Biochemist: A polar glutamine sits among the hydrophobic side chains of a helix in our target, a putative bacterial pterin-4-alpha-carbinolamine dehydratase. What does such a surface want from a nanobody?

The target is: MAQLDDTDRQTLETVLFPRGWQRDGETLKRTYRFADFVQAFGWMNQVALVAERINHHPEWRNVWNRVEVTLTTHDAGGLTAKDVALAQAMEQLAMPFLADRTA

The starting binder is: EVQLVESGGGLVQAGGSLRLSCAASGFTFDNVSDYWYRQAPGKQRVVVASIFLGIFPLYSNSVKGRFTISRDNAKNTVYLQMNSLKPEDTAVYYCARTTLKGLPVSFHWGQGTQVTVSS

Modelled complex:
């Protein structure tokens, strides 16, 4: 079972947690709020392509403009580098829409 | 190296039309999403149109029905057709592209083209 290395832990602490990610036991969680359903769904479609390429898929739920995300690596029984990497991709792909909201 | 170059900006009267182009080089067209942003004076850069994976267009409410994003894969070029232009559409328009071929996700920006709509 792979554990997070120092680089991944630093990414969690300096990049992901400040942006609203939380560690809940052996999962990473964040809720995204977009302007409307089409933005939320469009974001999910982009994430899906990345997720399929790296063969690592999120647990997520979408209601209108909200997407609730949970990441874990079931086969490893906890968090791996793939969870951290996918969370980072989710953040980068959300930036066009969330920057609009925070400005 | 990916490069994006915008063109087609200029001065136009309210009610007029412009077509912006964004020529991309250094990448194939698969697994990318394209965006048009604008930055009005004193404001932050905001997305006004996007086309996910060349298929699924999205628009901000302020431009919906007036602007159309499209992509020509043969020319590796993304377009923004802007109709019924208003003075509030005055801004520097930027194209951007996300590559979705795995990790890391990368964003590439053009240098921008000025659009000025006179009343």
């Amino acid at each position: 079972m792979a554990q997070l290395d120092d680089t991944d832990r630093q990414t969690l602490e300096t990049v992901l947690f400040p942006r609203g990610w939380q560690r809940d036991g052996e999962t990473l969680k964040r809720t995204y709020r977009f302007a409307d359903f089409v933005q939320a769904f469009g974001w999910m479609n982009q994430v899906a392509l990345v997720a399929e390429r790296i063969n690592h898929h999120p647990e997520w739920r979408n209601v209108w403009n909200r997407v609730e995300v949970t990441l874990t690596t079931h086969d490893a029984g906890g968090l791996t580098a793939k969870d951290v990497a996918l969370a980072q991709a989710m953040e980068q792909l959300a930036m066009p829409f969330l920057a609009d909201r925070t400005a | 190296e990916v490069q994006l170059v915008e063109s087609g900006g200029g001065l136009v009267q309210a009610g007029g039309s412009l077509r912006l182009s964004c020529a991309a080089s250094g990448f194939t067209f698969d697994n990318v999403s394209d965006y048009w942003y604008r930055q009005a004076p004193g404001k932050q850069r905001v997305v006004v149109a996007s086309i996910f994976l060349g298929i699924f267009p999205l628009y901000s409410n302020s431009v919906k029905g007036r602007f159309t994003i499209s992509r020509d894969n043969a020319k590796n070029t993304v377009y923004l057709q802007m109709n019924s232009l208003k003075p509030e559409d005055t801004a520097v328009y930027y194209c951007a592209r996300t590559t979705l071929k795995g990790l890391p996700v990368s964003f590439h920006w053009g240098q921008g083209t000025q659009v000025t709509v006179s009343s």

Structural biologist: Every structure and binding effect we discuss is computed, not measured. Numbering runs sequentially along each chain, without an antibody scheme, and residues are the binder's unless I assign them to the target. The start, our first working design, has no reliable placement on the target, so its contacts are unknown.

Biochemist: The first trial puts S33L and Y35D into CDR1. What happens?

Structural biologist: The pair is predicted to weaken binding. It removes a small hydroxyl and trades an aromatic ring for a charge, but no contacts explain the result. Whenever a variant ranks lower, its substitutions are dropped.

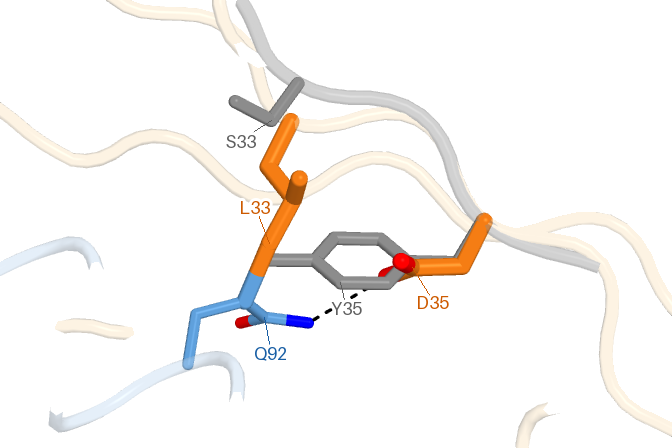
Y35D and S33L overlaid near target Gln92, with old side chains gray, new ones orange and target residues blue. The close-ups each come from a single predicted structure, whose polar contacts are dashed; the description keeps to bonds found in a majority of the models.

Biochemist: What about F52E and L53F in CDR2, with L100K and L103V in CDR3?

Structural biologist: That ranks lower. Replacing hydrophobic side chains with charges may be costly, though the binder's position remains unsettled.

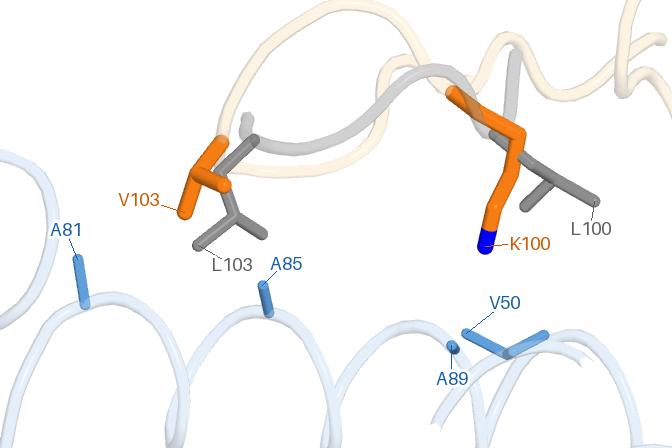
L100K and L103V overlaid near target Val50, Ala81, Ala85 and Ala89.

Biochemist: And L103T alone?

Structural biologist: A predicted loss. Threonine is smaller and more polar than leucine, but I have no dependable contact to connect that to.

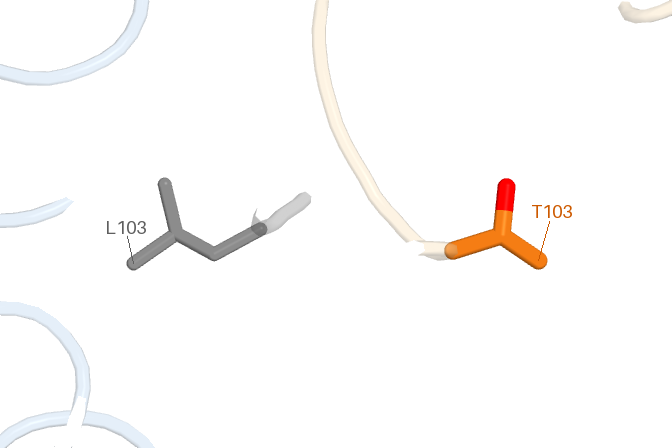
L103T overlaid, with no target residue close enough to draw.

Biochemist: How do S33H, F52T, L58W and L103W fare?

Structural biologist: The modelled interaction gets weaker. The bulky new rings bring no settled binding mode, and I cannot separate their effects.

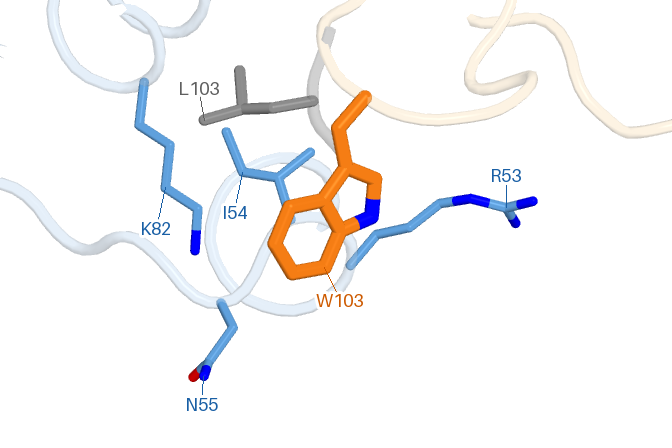
L103W overlaid near target Arg53, Ile54, Asn55 and Lys82.

Biochemist: Next, S33I with T98V, G102A and F107L?

Structural biologist: This ranks lower too. Most of these substitutions add hydrophobic character, but the structure is too uncertain to supply a reason.

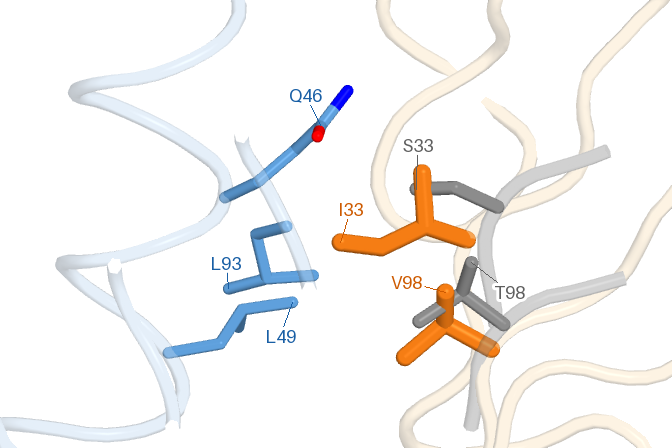
S33I and T98V beside target Gln46, Leu49 and Leu93.

Biochemist: What do T98Y and K101Q do in CDR3?

Structural biologist: They are predicted to weaken binding. The loop gains a ring and loses a positive charge, again without interpretable contacts.

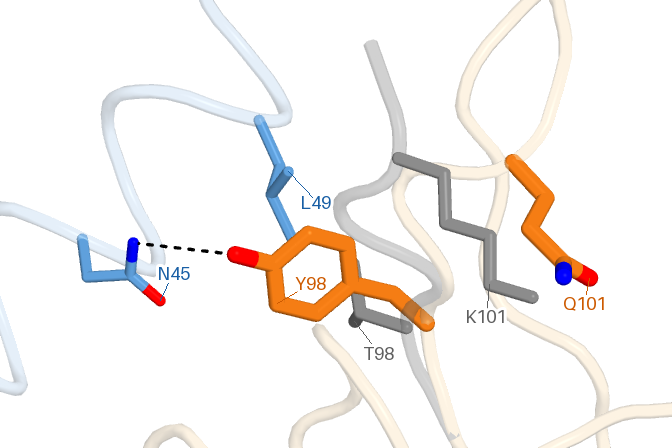
T98Y and K101Q overlaid near target Asn45 and Leu49.

Biochemist: And V105L, in the same loop?

Structural biologist: It is predicted to strengthen binding and enters the working design. The binder now has a defined position, with Leu105 against target Ala89, Gln92 and Leu93. Leucine reaches one carbon farther than valine, which probably lets it meet this largely nonpolar stretch of helix.

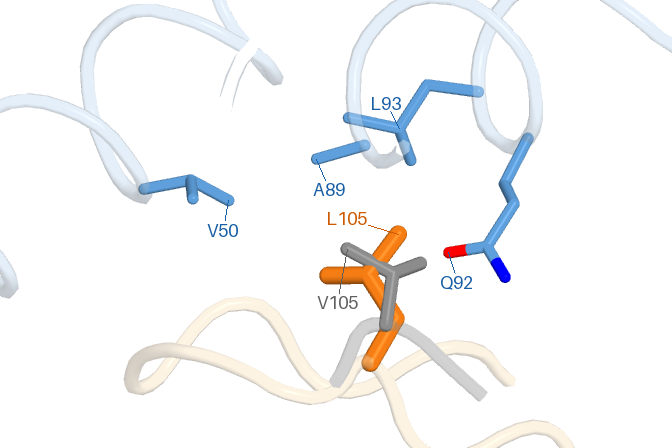
V105L beside target Val50, Ala89, Gln92 and Leu93.

Biochemist: What happens with G102S and L105D?

Structural biologist: Gly102 grazes target Val50, Arg53 and Ile54, while Leu105 holds the patch just described. The result is a large predicted loss, and the placement becomes unreliable. Burying aspartate's charge there would plausibly be expensive, though serine could also restrict the loop.

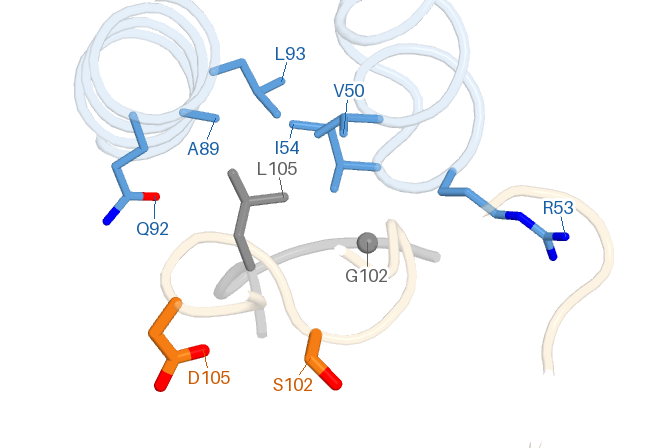
L105D and G102S overlaid on the earlier pose, near target Val50, Arg53, Ile54, Ala89, Gln92 and Leu93.

Biochemist: Then N31E, Y35V, F56L and F107R?

Structural biologist: Asn31 brushes target Leu49 and Arg53. Tyr35 hydrogen-bonds to target Gln46 and rests on target Pro96, Phe56 meets target Phe41, and Phe107 has no consistent partner. The modelled interaction gets much weaker, with no clear binding mode left. Losing the rings at 35 and 56 may matter, but neither substitution is isolated.

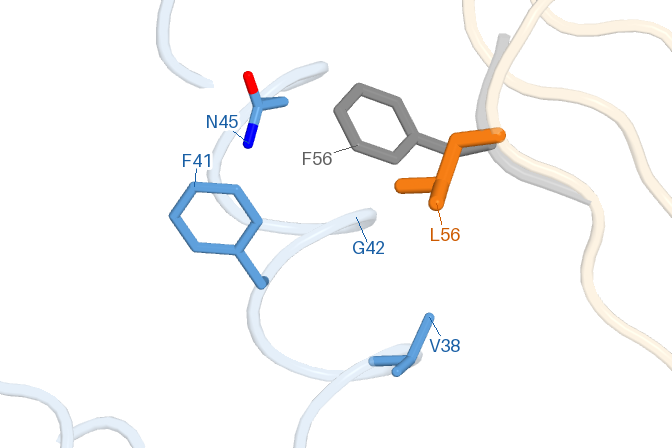
F56L overlaid on the earlier pose, near target Val38, Phe41, Gly42 and Asn45.

Biochemist: How about Y35I, S50G, L58K and L100I?

Structural biologist: Besides Tyr35, this changes Ser50, which skims target Phe97; Leu58, which lies against target Val38, Gln39 and Phe97; and Leu100, which meets target Gln46, Leu49, Val50 and Leu93. The variant ranks lower and cannot be placed reliably. A lysine in nonpolar surroundings and the missing tyrosine hydroxyl are both plausible causes.

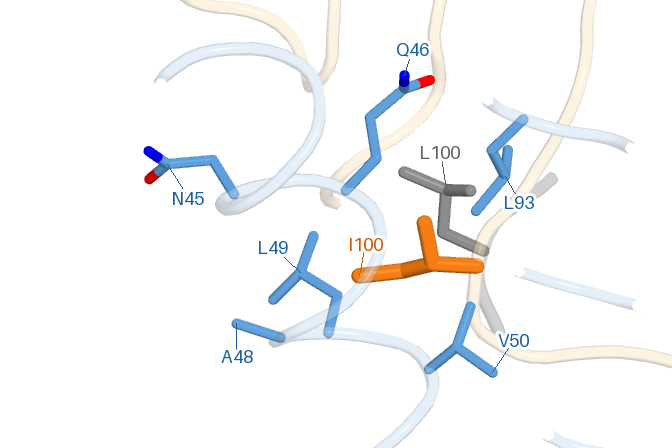
L100I overlaid on the earlier pose, near target Gln46, Leu49, Val50 and Leu93.

Biochemist: And S50I with L53F?

Structural biologist: Ser50 has that light contact with target Phe97, and Leu53 leans on target Asn45 and Leu49. The pair is predicted to weaken binding greatly, leaving the binder's position uncertain. Both side chains grow, so CDR2 may become crowded.

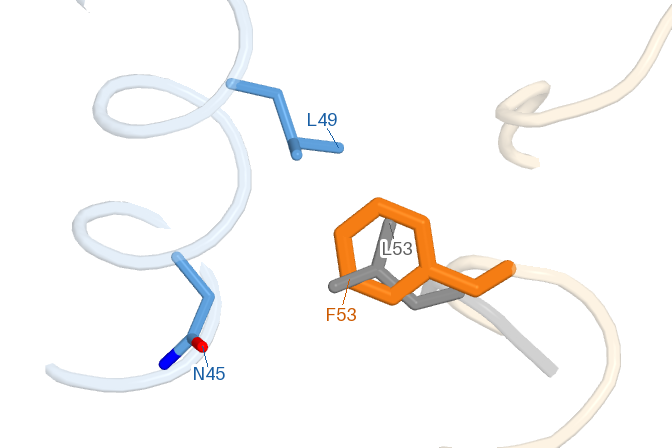
L53F beside target Asn45 and Leu49.

Biochemist: What does S33A do?

Structural biologist: Ser33 hydrogen-bonds to target Gln46, the glutamine you mentioned. The variant ranks lower and loses its defined placement. Alanine lacks the hydroxyl, so that bond probably helps in this working design.

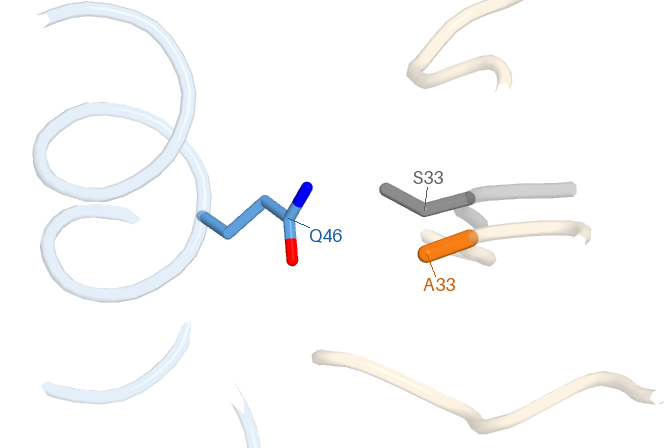
S33A beside target Gln46.

Biochemist: Next come N31L, V32I, F52A and L58I. What changes?

Structural biologist: Asn31 only brushes the target, and Val32 makes no lasting contact. Phe52 covers target Gly42, Gln46 and Phe97, and Leu58 meets target Val38, Gln39 and Phe97. Together they give a predicted gain, and all four join the working design.

Leu31 now hydrogen-bonds through backbone to target Arg53, and Ile32 reaches target Gln46 and Leu49. Ala52 just grazes target Gln46, while Ile58 sits on target Gln39, Gly42 and Phe97. Elsewhere, Phe56 gains target Val38, Tyr59 gains a backbone hydrogen bond to target Gln39, and Leu100 leaves target Gln46, Leu49 and Leu93 for Arg53. Removing the ring at 52 may let the loops settle differently, but no single substitution can take the credit.

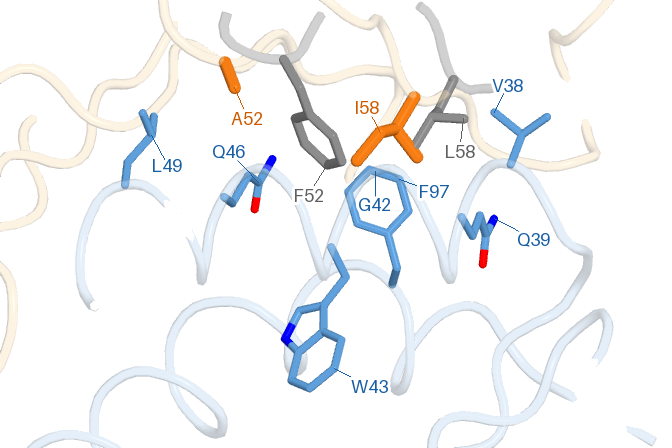
L58I and F52A beside target Val38, Gln39, Gly42, Trp43, Gln46, Leu49 and Phe97.

Biochemist: What about L53F with L103G?

Structural biologist: Leu53 rests on target Leu49, and Leu103 on target Ala85. This ranks far lower. Phe53 keeps the same partner, but Gly103 has no steady one. Tyr35 also loses target Pro96, and Leu105 loses its backbone hydrogen bond to target Gln92. Glycine may loosen CDR3, although Phe53 could contribute, since it appears in other predicted losses.

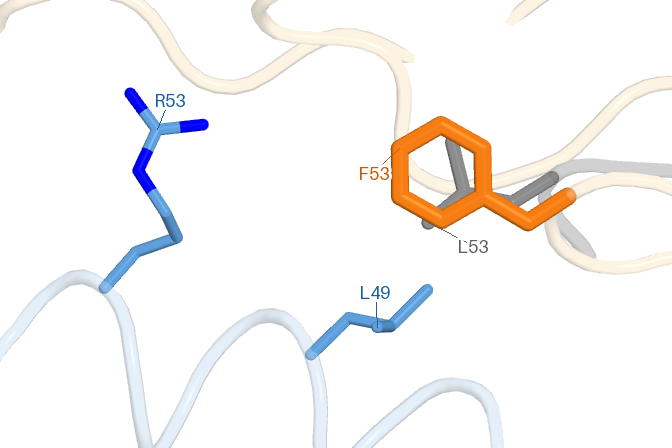
L53F beside target Leu49 and Arg53.

Biochemist: And I58L, restoring the leucine?

Structural biologist: Ile58 touches target Gln39, Gly42 and Phe97. The modelled interaction gets weaker. Leucine keeps those partners and adds target Val38, while Tyr35 slips off target Pro96. The local contacts don't explain the loss, so the cost may lie in that more distant shift.

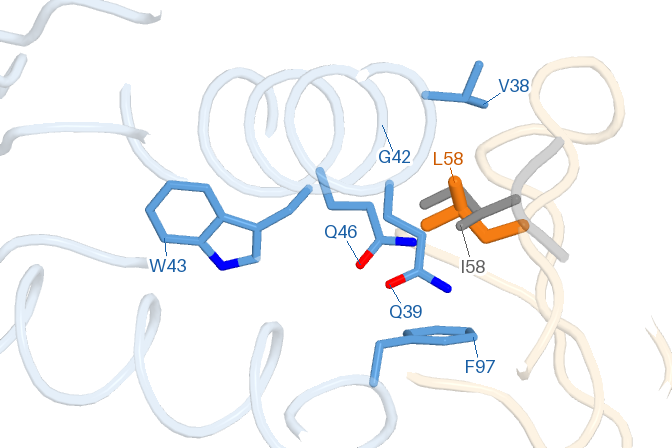
I58L beside target Val38, Gln39, Gly42, Trp43, Gln46 and Phe97.

Biochemist: How do I32T, S50R, Y59H and T98S fare?

Structural biologist: Ile32 lies against target Gln46 and Leu49, and Ser50 now hydrogen-bonds to target Gln46 while touching target Phe97. Tyr59 has its backbone bond to target Gln39, and Thr98 skims target Leu93. The predicted loss is large, and no trustworthy arrangement remains. A long, charged arginine in serine's small space is my main suspect, though it is not isolated.

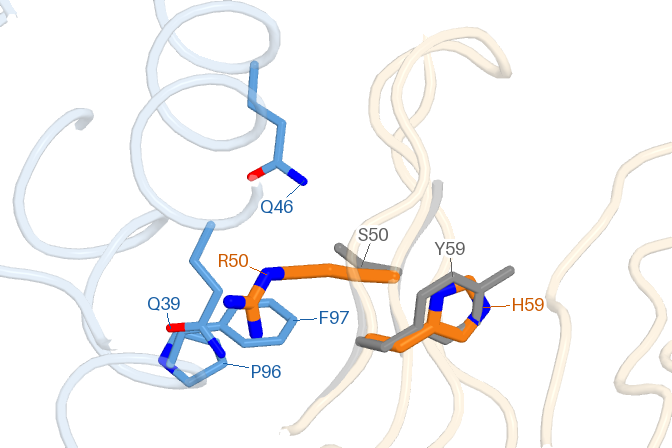
S50R and Y59H overlaid on the earlier pose, near target Gln39, Gln46, Pro96 and Phe97.

Biochemist: What does L103F do?

Structural biologist: Leu103 contacts target Ala85. The substitution is predicted to weaken binding. The ring keeps that contact and adds target Ile54, and Pro104 gains target Ala89. However, backbone hydrogen bonds disappear between Tyr59 and target Gln39 and between Leu105 and target Gln92. Accommodating the ring may cost more than the added packing returns.

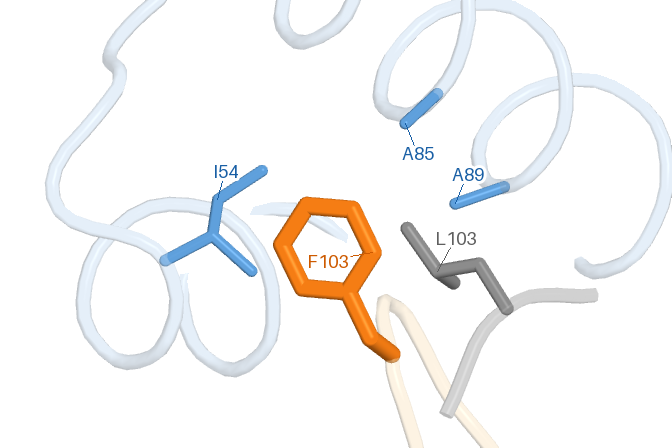
L103F beside target Ile54, Ala85 and Ala89.

Biochemist: And F56V?

Structural biologist: Phe56 spreads over target Val38, Phe41 and Gly42. The variant ranks far lower, with no dependable placement. A glycine leaves a flat opening on a helix that a ring can cover, and valine is probably too short to do so.

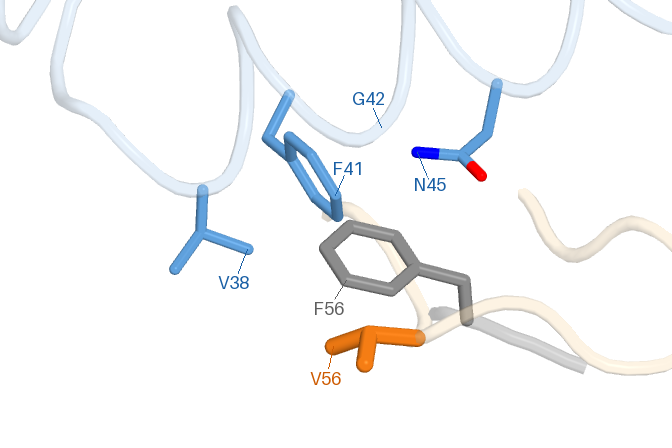
F56V beside target Val38, Phe41, Gly42 and Asn45.

Biochemist: What about S33A and I58L together?

Structural biologist: Ser33 touches and hydrogen-bonds to target Gln46, and Ile58 sits on target Gln39, Gly42 and Phe97. The pair is predicted to strengthen binding greatly, and both are kept.

The binder shifts. Ala33 lightly touches target Leu93, while Leu58 retains isoleucine's partners and adds target Trp43 and Gln46. Tyr35 gains a hydrogen bond to the backbone of target Gln92, Leu53 reaches target Arg53, and Ile55 meets target Leu49. Ile32 gives up target Leu49, and Phe56 leaves target Val38 and Phe41.

Each substitution ranks lower alone, although S33A does so in an earlier working design. Releasing the serine's bond may permit a new seating that leucine can exploit.

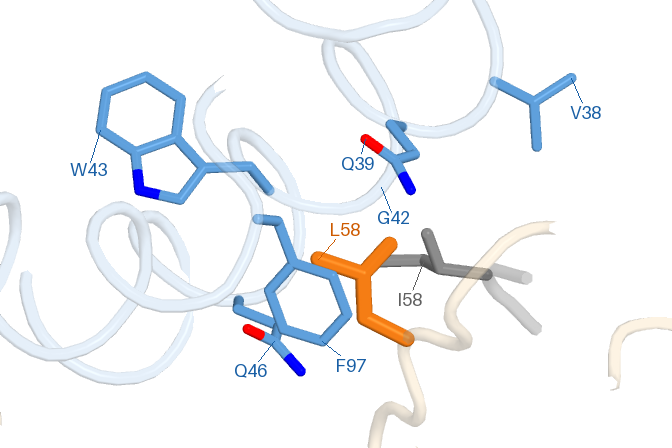
I58L beside target Val38, Gln39, Gly42, Trp43, Gln46 and Phe97.

Biochemist: Which design comes out best overall?

Structural biologist: That one, which ranks far higher than the start and has a confidently predicted interface. It carries N31L, V32I, S33A, F52A and V105L, with position 58 back at leucine.

Its sequence is: EVQLVESGGGLVQAGGSLRLSCAASGFTFDLIADYWYRQAPGKQRVVVASIALGIFPLYSNSVKGRFTISRDNAKNTVYLQMNSLKPEDTAVYYCARTTLKGLPLSFHWGQGTQVTVSS

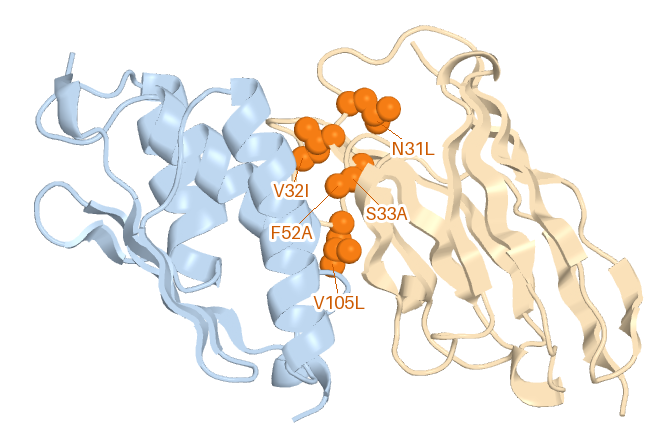
The whole final complex, with the target pale blue, the binder pale orange and side chains that differ from the start as orange spheres.

Biochemist: So what does this target want from a binder?

Structural biologist: The predictions favor well-fitted hydrophobic side chains supported by hydrogen bonds to the target's glutamines. In CDR2, that means an aromatic Phe56 and an aliphatic Leu58 over target Gly42 and Gln46, with Leu53 and Ile55 on target Leu49. They favor small residues at 33, 50 and 52, with Ser50 bonding to target Gln46. Tyr35 and framework Tyr37 and Val47 cover the target loop at Pro96 and Phe97.

In CDR1, Ile32 meets target Val50 and Ala89, and Asp30 forms a salt bridge with target Arg53. In CDR3, leucine is favored at 105, ending up against target Met95, while Thr98 and the loop's backbone bond to target Gln92.

The predictions discourage valine at 56 and threonine or phenylalanine at 103. Less directly, the combined substitutions argue against bulk at 50, phenylalanine at 53, replacing Tyr35, and charges at 58 or 105. They also favor judging positions 33 and 58 together, because the preferred side chain at each appears to depend on how the binder sits.